User: An asparagine stands out among the small alanines on one helix of my target, a DUF4440 domain-containing protein. What suits this surface? My minibinder has 71 residues.

Target: MHEDERQIRDLVESWFSASKSGDFVKILDLIAEDAIFSVTGQPPFGKNAFAAGLQFLRGVAVDGSYEIAEIKVLGDWAFMRNAVRVTMTPPGGAEKRMRGHTLTILRKDEGRWRVARDSNVMGEI

Starting binder: SSDYEGMTEEEAEARLRRVEEARDEFRRQLEEAERSGASPRRIRKLRDLVSRLEKEVSSLREYIRQLRAAR

Co-folded model of the target and the binder:
Amino acid sequence: MHEDERQIRDLVESWFSASKSGDFVKILDLIAEDAIFSVTGQPPFGKNAFAAGLQFLRGVAVDGSYEIAEIKVLGDWAFMRNAVRVTMTPPGGAEKRMRGHTLTILRKDEGRWRVARDSNVMGEI
Amino acid sequence: SSDYEGMTEEEAEARLRRVEEARDEFRRQLEEAERSGASPRRIRKLRDLVSRLEKEVSSLREYIRQLRAAR
């Protein structure tokens, strides 16, 4: 396994671990300053709007799993396809199960890989 | 820049409220981190995040002003 691919796999693990622990500052550190996100039903949004969205997860129990289908490294750029399952349980509320797929573009800046572009399709199960 | 192009006034106002709420929450976290003597690295990350969110608030307010003026 190439060192860059290992680092990208570590990034995904860090993302899920930080999500489970509610460490939003750590999640944001995995995202490039010029990142753009695309999800159904919203205009594209950047890192600051992503950070704002994380506030809705305060106090929500988050668990999940992933299966990385593909990683391709092209110098300081990479793309990844990931199958993701997420369980979210609000305080005192019903568990919500989501699954979907992501296409993520990553960039290596100063020796560190970060999410630069992410498109995801998630649906409630 | 044109990061907001295509947003309606209603969409931009909703995003502004969400970004303002996040800025306020991370300001509280920064104040607590400074008071409790958190690591310099964590304090710097929180300061940078608050600064970026403050800039986003300013940009959204300007964009909304432009949308309103065009009507």
């Amino acid at each position: 396994m190439h060192e860059d691919e290992r680092q990208i796999r570590d990034l995904v693990e860090s993302w899920f671990s930080a999500s489970k622990s509610g460490d939003f500052v750590k999640i944001l550190d995995l995202i490039a300053e010029d990142a753009i996100f695309s999800v159904t039903g919203q205009p594209p949004f950047g890192k600051n709007a992503f950070a704002a969205g994380l506030q809705f997860l305060r106090g929500v129990a988050v668990d999940g799993s992933y299966e990385i289908a593909e990683i391709k490294v092209l110098g300081d750029w990479a793309f990844m396809r990931n199958a993701v399952r997420v369980t979210m349980t609000p305080p005192g509320g019903a568990e919500k199960r989501m699954r979907g797929h992501t296409l993520t573009i990553l960039r290596k800046d100063e020796g560190r890989w970060r999410v630069a572009r992410d498109s995801n399709v998630m649906g409630e199960i | 820049s044109s990061d907001y192009e295509g947003m309606t006034e209603e969409e931009a106002e909703a995003r502004l409220r969400r970004v303002e709420e996040a800025r306020d929450e991370f300001r509280r976290q920064l104040e607590e981190a400074e008071r409790s003597g958190a690591s310099p690295r964590r304090i710097r990350k929180l300061r940078d995040l608050v600064s970026r969110l403050e800039k986003e608030v300013s940009s959204l307010r300007e964009y909304i002003r432009q949308l309103r003026a065009a009507r």

Expert: Every structure and binding verdict here comes from computation, not from experiment. Each mutant of the binder is compared with the template, meaning the best design so far.

User: Where does R15N+E25D+L49M+E56L belong: stronger binder, weaker binder, or no change?

Expert: Weaker binder, as predicted. Neither the start nor this mutant, altered on both helices, docks convincingly, so contacts cannot explain the difference.

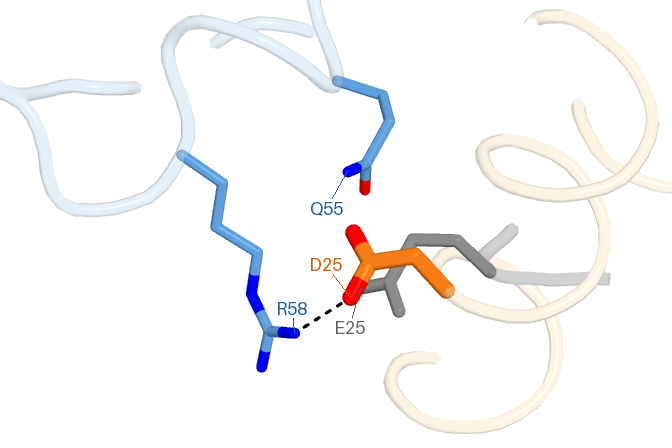
E25D near target Q55 and R58, with the old side chain gray, the new one orange and target residues blue. Each close-up shows one of several predicted models, with close polar atoms joined by dashes; some don't hold up in repeat predictions, and the text doesn't count them.

User: Say we introduce F26Y. Gain, loss, or no real change?

Expert: A predicted gain, making this the template. The binder now takes a definite position, with Y26 on helix 1 resting against target A51 and Q55 and hydrogen bonding to Q55 and the A51 backbone. The added hydroxyl probably anchors the ring as phenylalanine cannot.

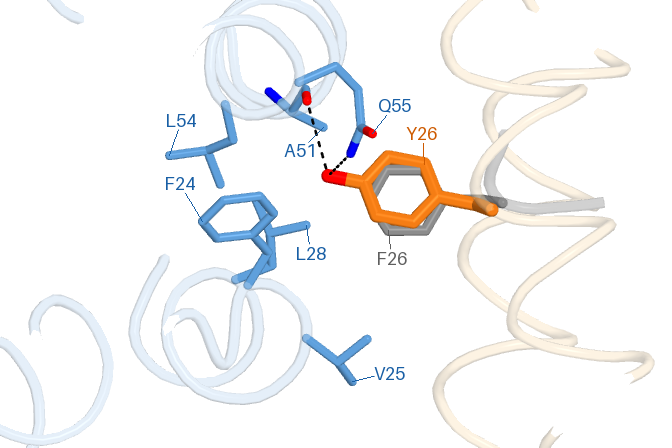
F26Y near target L28, A51 and Q55.

User: What verdict would you give R52W?

Expert: Unfavourable; predicted binding falls sharply. R52, on helix 2, forms a salt bridge with target E33, lies against K47 and N48, and hydrogen bonds to N48. Tryptophan leaves the docking uncertain, perhaps because its bulky ring fits this polar patch poorly.

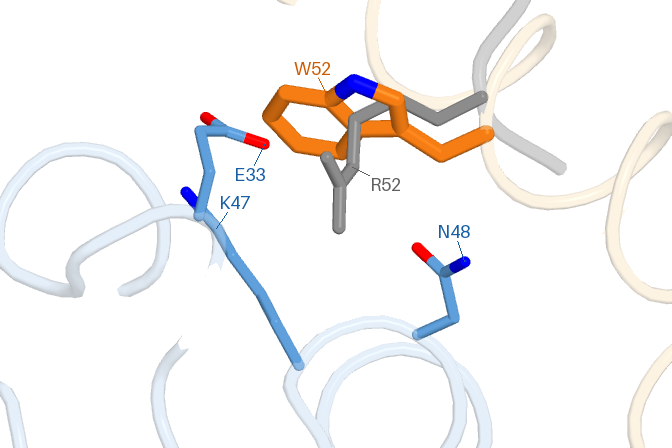
R52W near target E33, K47 and N48.

User: Is binding lower or higher after R52Y?

Expert: Much lower in the model, with no reliable placement. Although tyrosine can hydrogen bond, it too seems ill shaped for the space beside target N48.

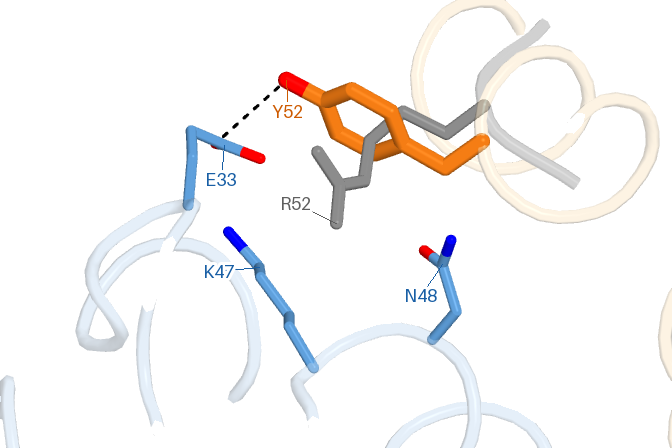
R52Y near target E33, K47 and N48.

User: Stronger, weaker, or unchanged with E25H?

Expert: Predicted weaker. E25, on helix 1, leans on target Q55 and R58 and pairs with the latter's positive charge. Mostly neutral histidine would give up that salt bridge, which may be why docking becomes uncertain.

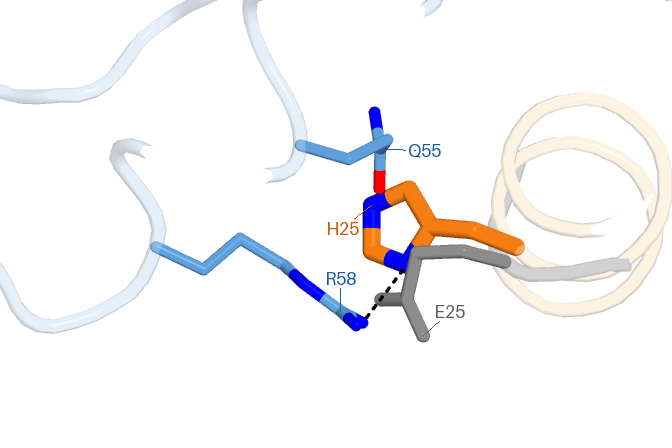
E25H near target Q55 and R58.

User: Suppose we make E25Q+R42H+R52E+E56N. Gain, loss, or neither?

Expert: A computed loss, without a settled complex. Template residues E25, R42 and R52 form salt bridges with target R58, D23 and E33 respectively, while E56 hydrogen bonds to target N48. All change together, so blame cannot be assigned.

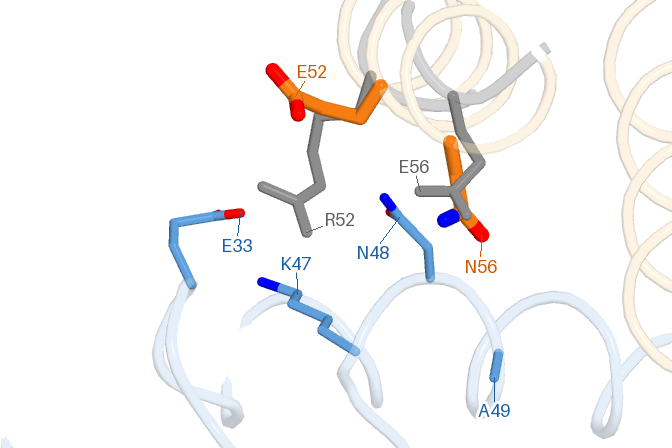
R52E+E56N near target E33, K47 and N48.

User: Your verdict on E56R?

Expert: Unfavourable; modelled binding drops steeply. E56, on helix 2, touches target N48 and hydrogen bonds to it. Arginine reverses the charge and replaces an acceptor with a longer donor, plausibly explaining why no clear docking remains.

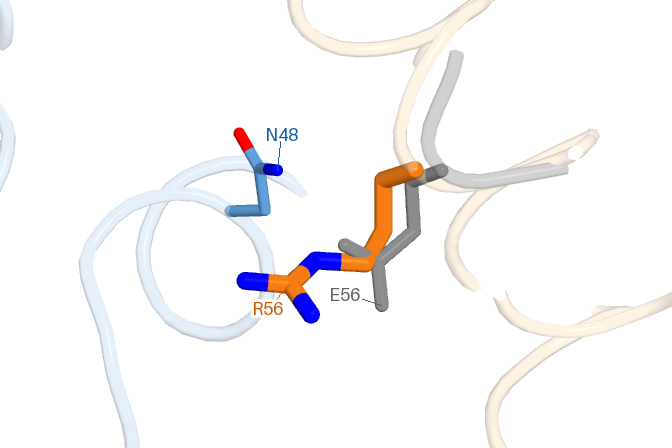
E56R near target N48.

User: Lower or higher after E25N+Q29I+L53F+E56Q?

Expert: Far lower, by prediction, and the placement is unresolved. Binder Q29 only grazes target Q55, but E25 pairs with target R58, and L53 and E56 both meet target N48. Disturbing any of these could contribute.

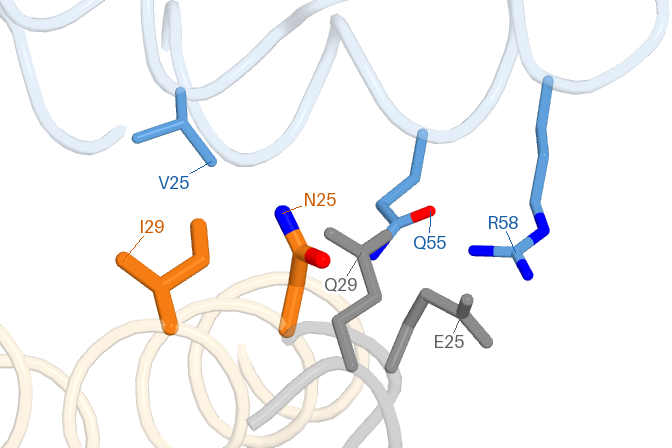
E25N+Q29I near target V25, Q55 and R58.

User: How would you sort R18Q+A22L+Y26F+E56Q: stronger, weaker, or unchanged?

Expert: Much weaker in the prediction, with no dependable fit. Y26F removes the helpful hydroxyl, A22L may crowd target A52, and E56Q alters a partner of target N48. Binder R18 only brushes target A52 and F56. The individual effects are not separated here.

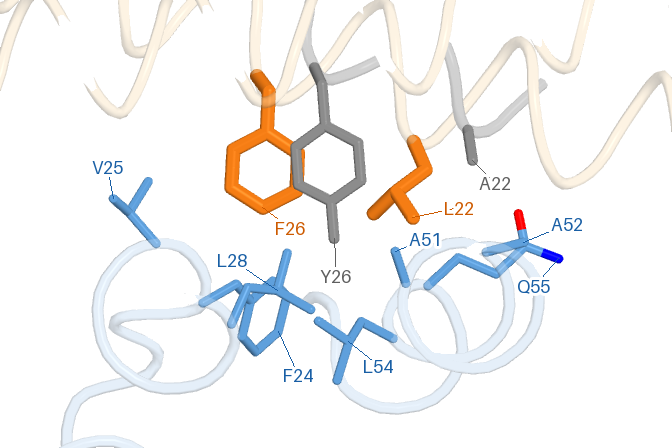
Y26F+A22L near target A51, A52 and Q55.

User: Say we make E56Q alone. Gain, loss, or no real change?

Expert: A large predicted loss, with docking in doubt. Glutamine is similar in size and could still hydrogen bond to target N48, so the negative charge seems to matter, though that contact alone does not explain so large an effect.

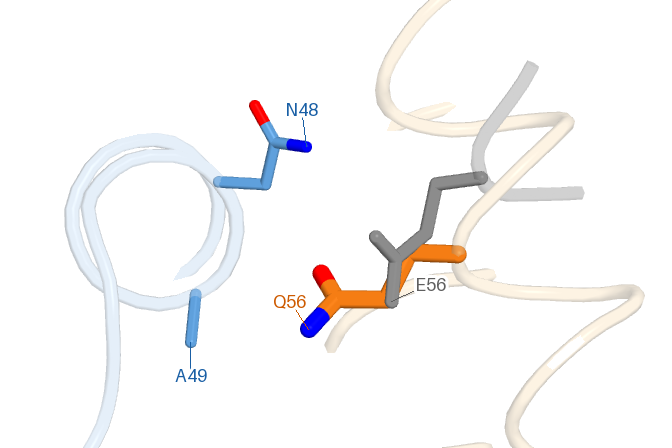
E56Q near target N48 and A49.

User: How do you judge L49K?

Expert: Unfavourable; expected binding goes far down. L49, on helix 2, sits against target L28. Lysine yields no trustworthy arrangement, probably because burying a charge against leucine is costly.

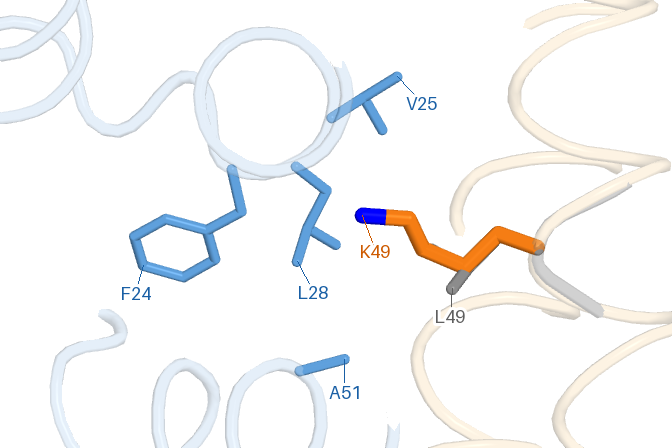
L49K overlaid on the template's pose, near target V25 and L28.

User: Does L53H leave binding lower or higher?

Expert: Much lower, as computed. Binder L53 nestles against target N48, whereas the mutant has no assured position. A flat, polar histidine may be unable to reproduce leucine's fit.

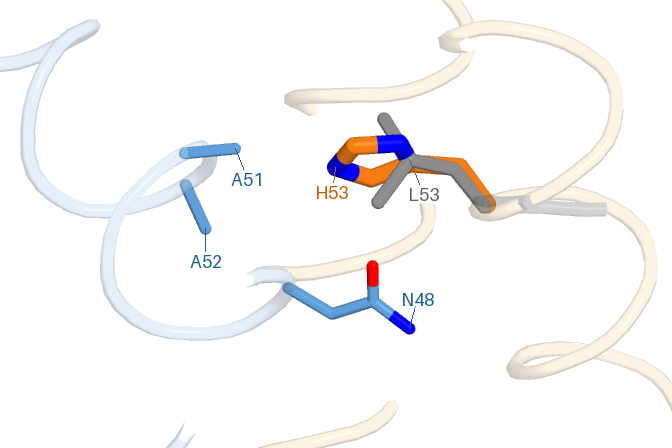
L53H overlaid on the template's pose, near target N48, A51 and A52.

User: Which bin for E25K: stronger, weaker, or no change?

Expert: Weaker, the model says, and not clearly docked. Lysine would face target R58 with a like charge. Together with histidine's result, this suggests the position prefers an acid.

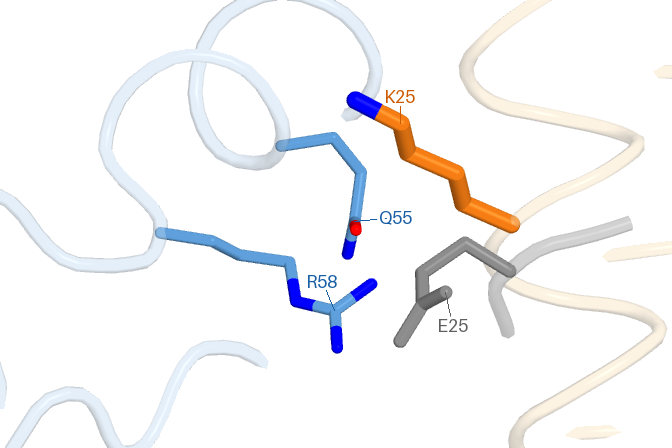
E25K near target Q55 and R58.

User: Would Y26K+Q29L+R41N+L49D bring a gain, a loss, or neither?

Expert: A heavy predicted loss, leaving the interface undefined. The mutant drops the tyrosine anchor and R41's salt bridge to target D29, puts a charge where leucine meets target L28, and alters a faint contact with target Q55. Several may hurt.

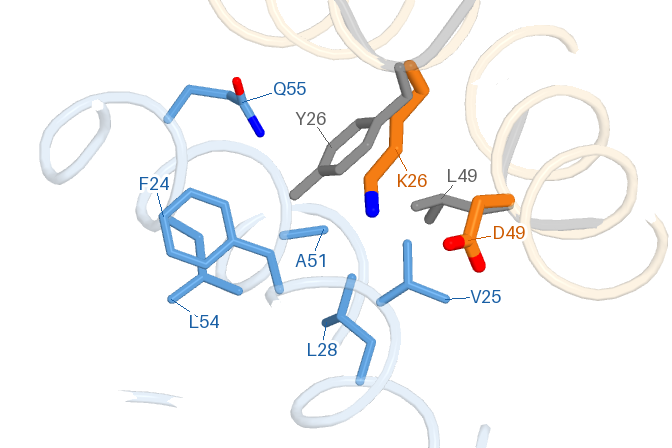
Y26K+L49D overlaid on the template's pose, near target L28, A51 and Q55.

User: What is the verdict on K45T?

Expert: Favourable; predicted binding rises greatly, and the template now carries F26Y+K45T. K45, on helix 2, forms a salt bridge with target D29 but sits near positive R112. Threonine keeps the packing against target V25 and D29 and hydrogen bonds to D29.

Elsewhere, binder Y26 gains contact with target L28, R42 with target V25, and R52 adds a backbone hydrogen bond to target N48. A short, neutral side chain probably eases repulsion and lets the helices seat better.

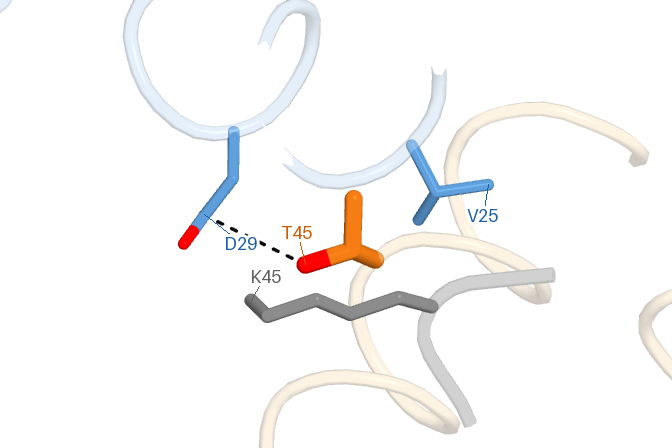
K45T near target V25 and D29.

User: Is binding lower or higher with Y26Q+R41G+R52L+E56R?

Expert: Predicted to be far lower than the new template's, with no secure docking. The tyrosine ring goes, as do the arginines pairing with target D29 and E33. E56R, beside target N48, is already damaging alone in the earlier template.

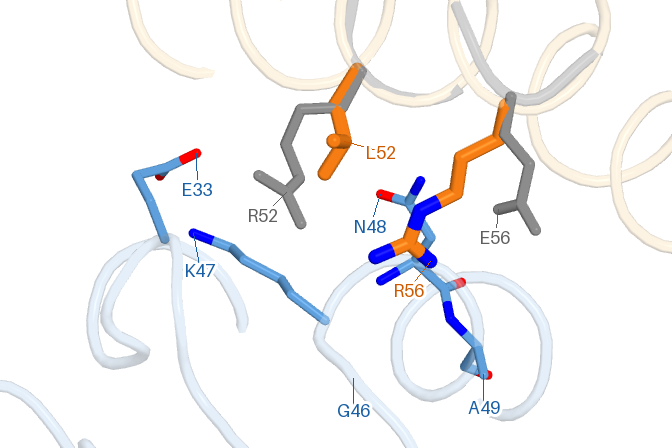
R52L+E56R overlaid on the template's pose, near target E33, K47 and N48.

User: Stronger, weaker, or unchanged for R18L+E25I+Y26R+E56R?

Expert: Far weaker, by computation, and its position is unclear. The mutations replace the binder's partners for target F56, R58, Q55 and N48. Removing acids and the tyrosine together is a likely cause.

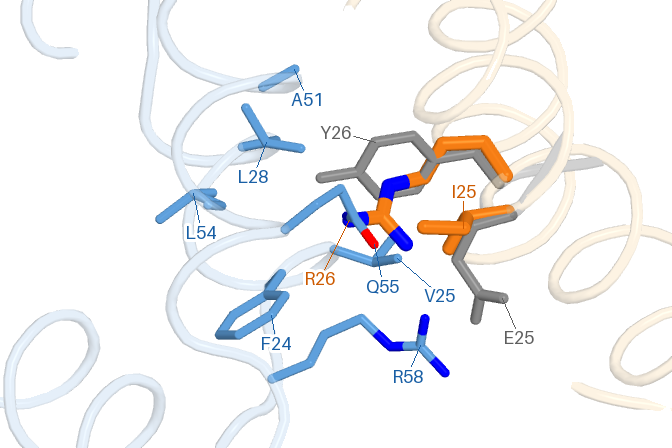
Y26R+E25I overlaid on the template's pose, near target A51, Q55 and R58.

User: Say we build in R15F+R18D+Q29E+R52S. Gain, loss, or no real change?

Expert: A predicted gain, and this becomes the template. On helix 1, F15 meets target A49, where arginine has no lasting contact. D18 retains the packing against target F56, and E29 skims target Q55 and R58 as well as V25.

S52 gives up target E33 and K47 but keeps its hydrogen bonds to N48, against which binder E56 now also rests. The E33 salt bridge is therefore dispensable in this combination. New nonpolar contact or less positive charge may help, but no single mutation can be credited.

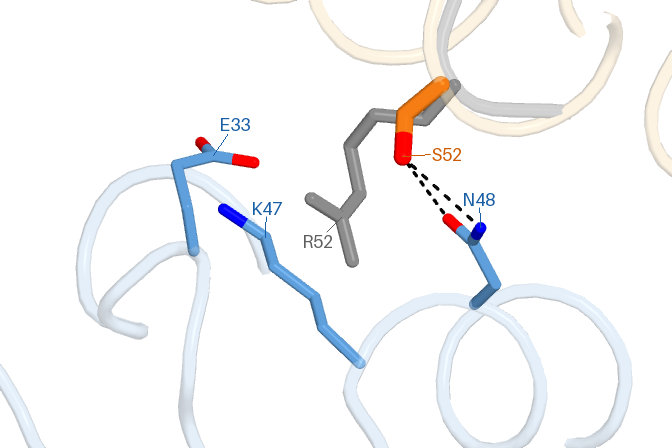
R52S near target E33, K47 and N48.

User: What verdict does L46I get?

Expert: Unfavourable; modelled binding falls a long way. Either side chain, on helix 2, touches target V25, but binder E56 loses its packing against target N48. Isoleucine branches nearer the backbone and might shift the helix, though the contacts hardly explain the size of the drop.

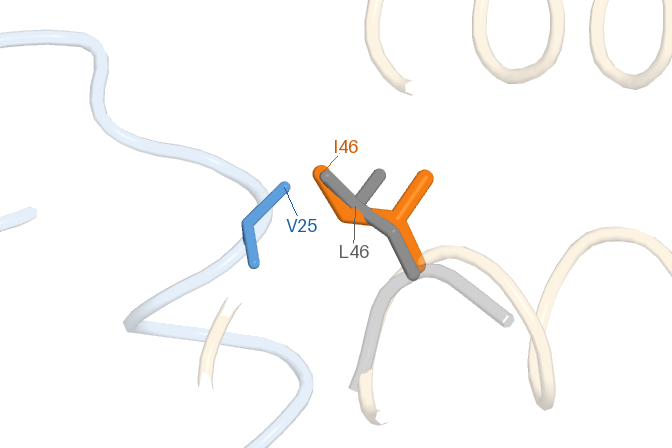
L46I near target V25.

User: Which design comes out best overall?

Expert: The one carrying R15F+R18D+F26Y+Q29E+K45T+R52S, which has a confidently modelled interface and is predicted to bind far better than the start.

Its sequence: SSDYEGMTEEEAEAFLRDVEEARDEYRRELEEAERSGASPRRIRTLRDLVSSLEKEVSSLREYIRQLRAAR

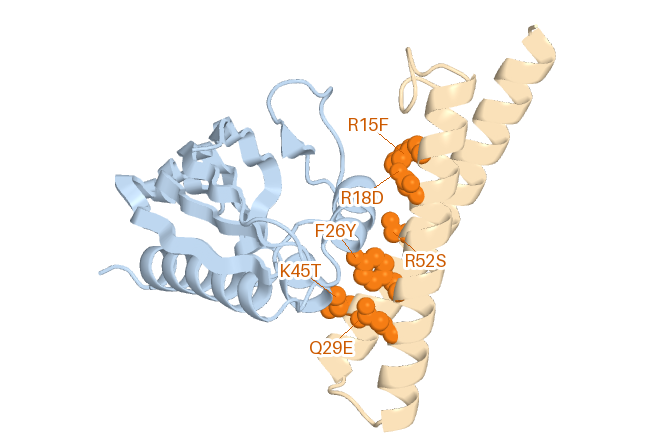
The final complex, with the target pale blue, the binder pale orange and side chains that differ from the start as orange spheres.

User: So what does this target want from a binder?

Expert: On helix 1, the predictions favor tyrosine at 26, packing against target L28, A51 and Q55 and hydrogen bonding to the latter two, with glutamate at 25 facing target R58. Small A22 against target A52 and F15 against target A49 fit too, though neither is tested alone.

On helix 2, they favor short, neutral threonine at 45 beside target D29, and leucines at 46 and 49 against target V25 and L28. Binder R41 and R42 supply salt bridges to target D29 and D23. Target N48 is best surrounded by a hydrogen-bonding serine or arginine at 52, leucine at 53 and glutamate at 56.

They argue against removing the hydroxyl at 26, and against histidine or lysine at 25, lysine at 45, a charge at 49, or rings at 52 and 53. Even mutations as conservative as L46I and E56Q carry large predicted costs.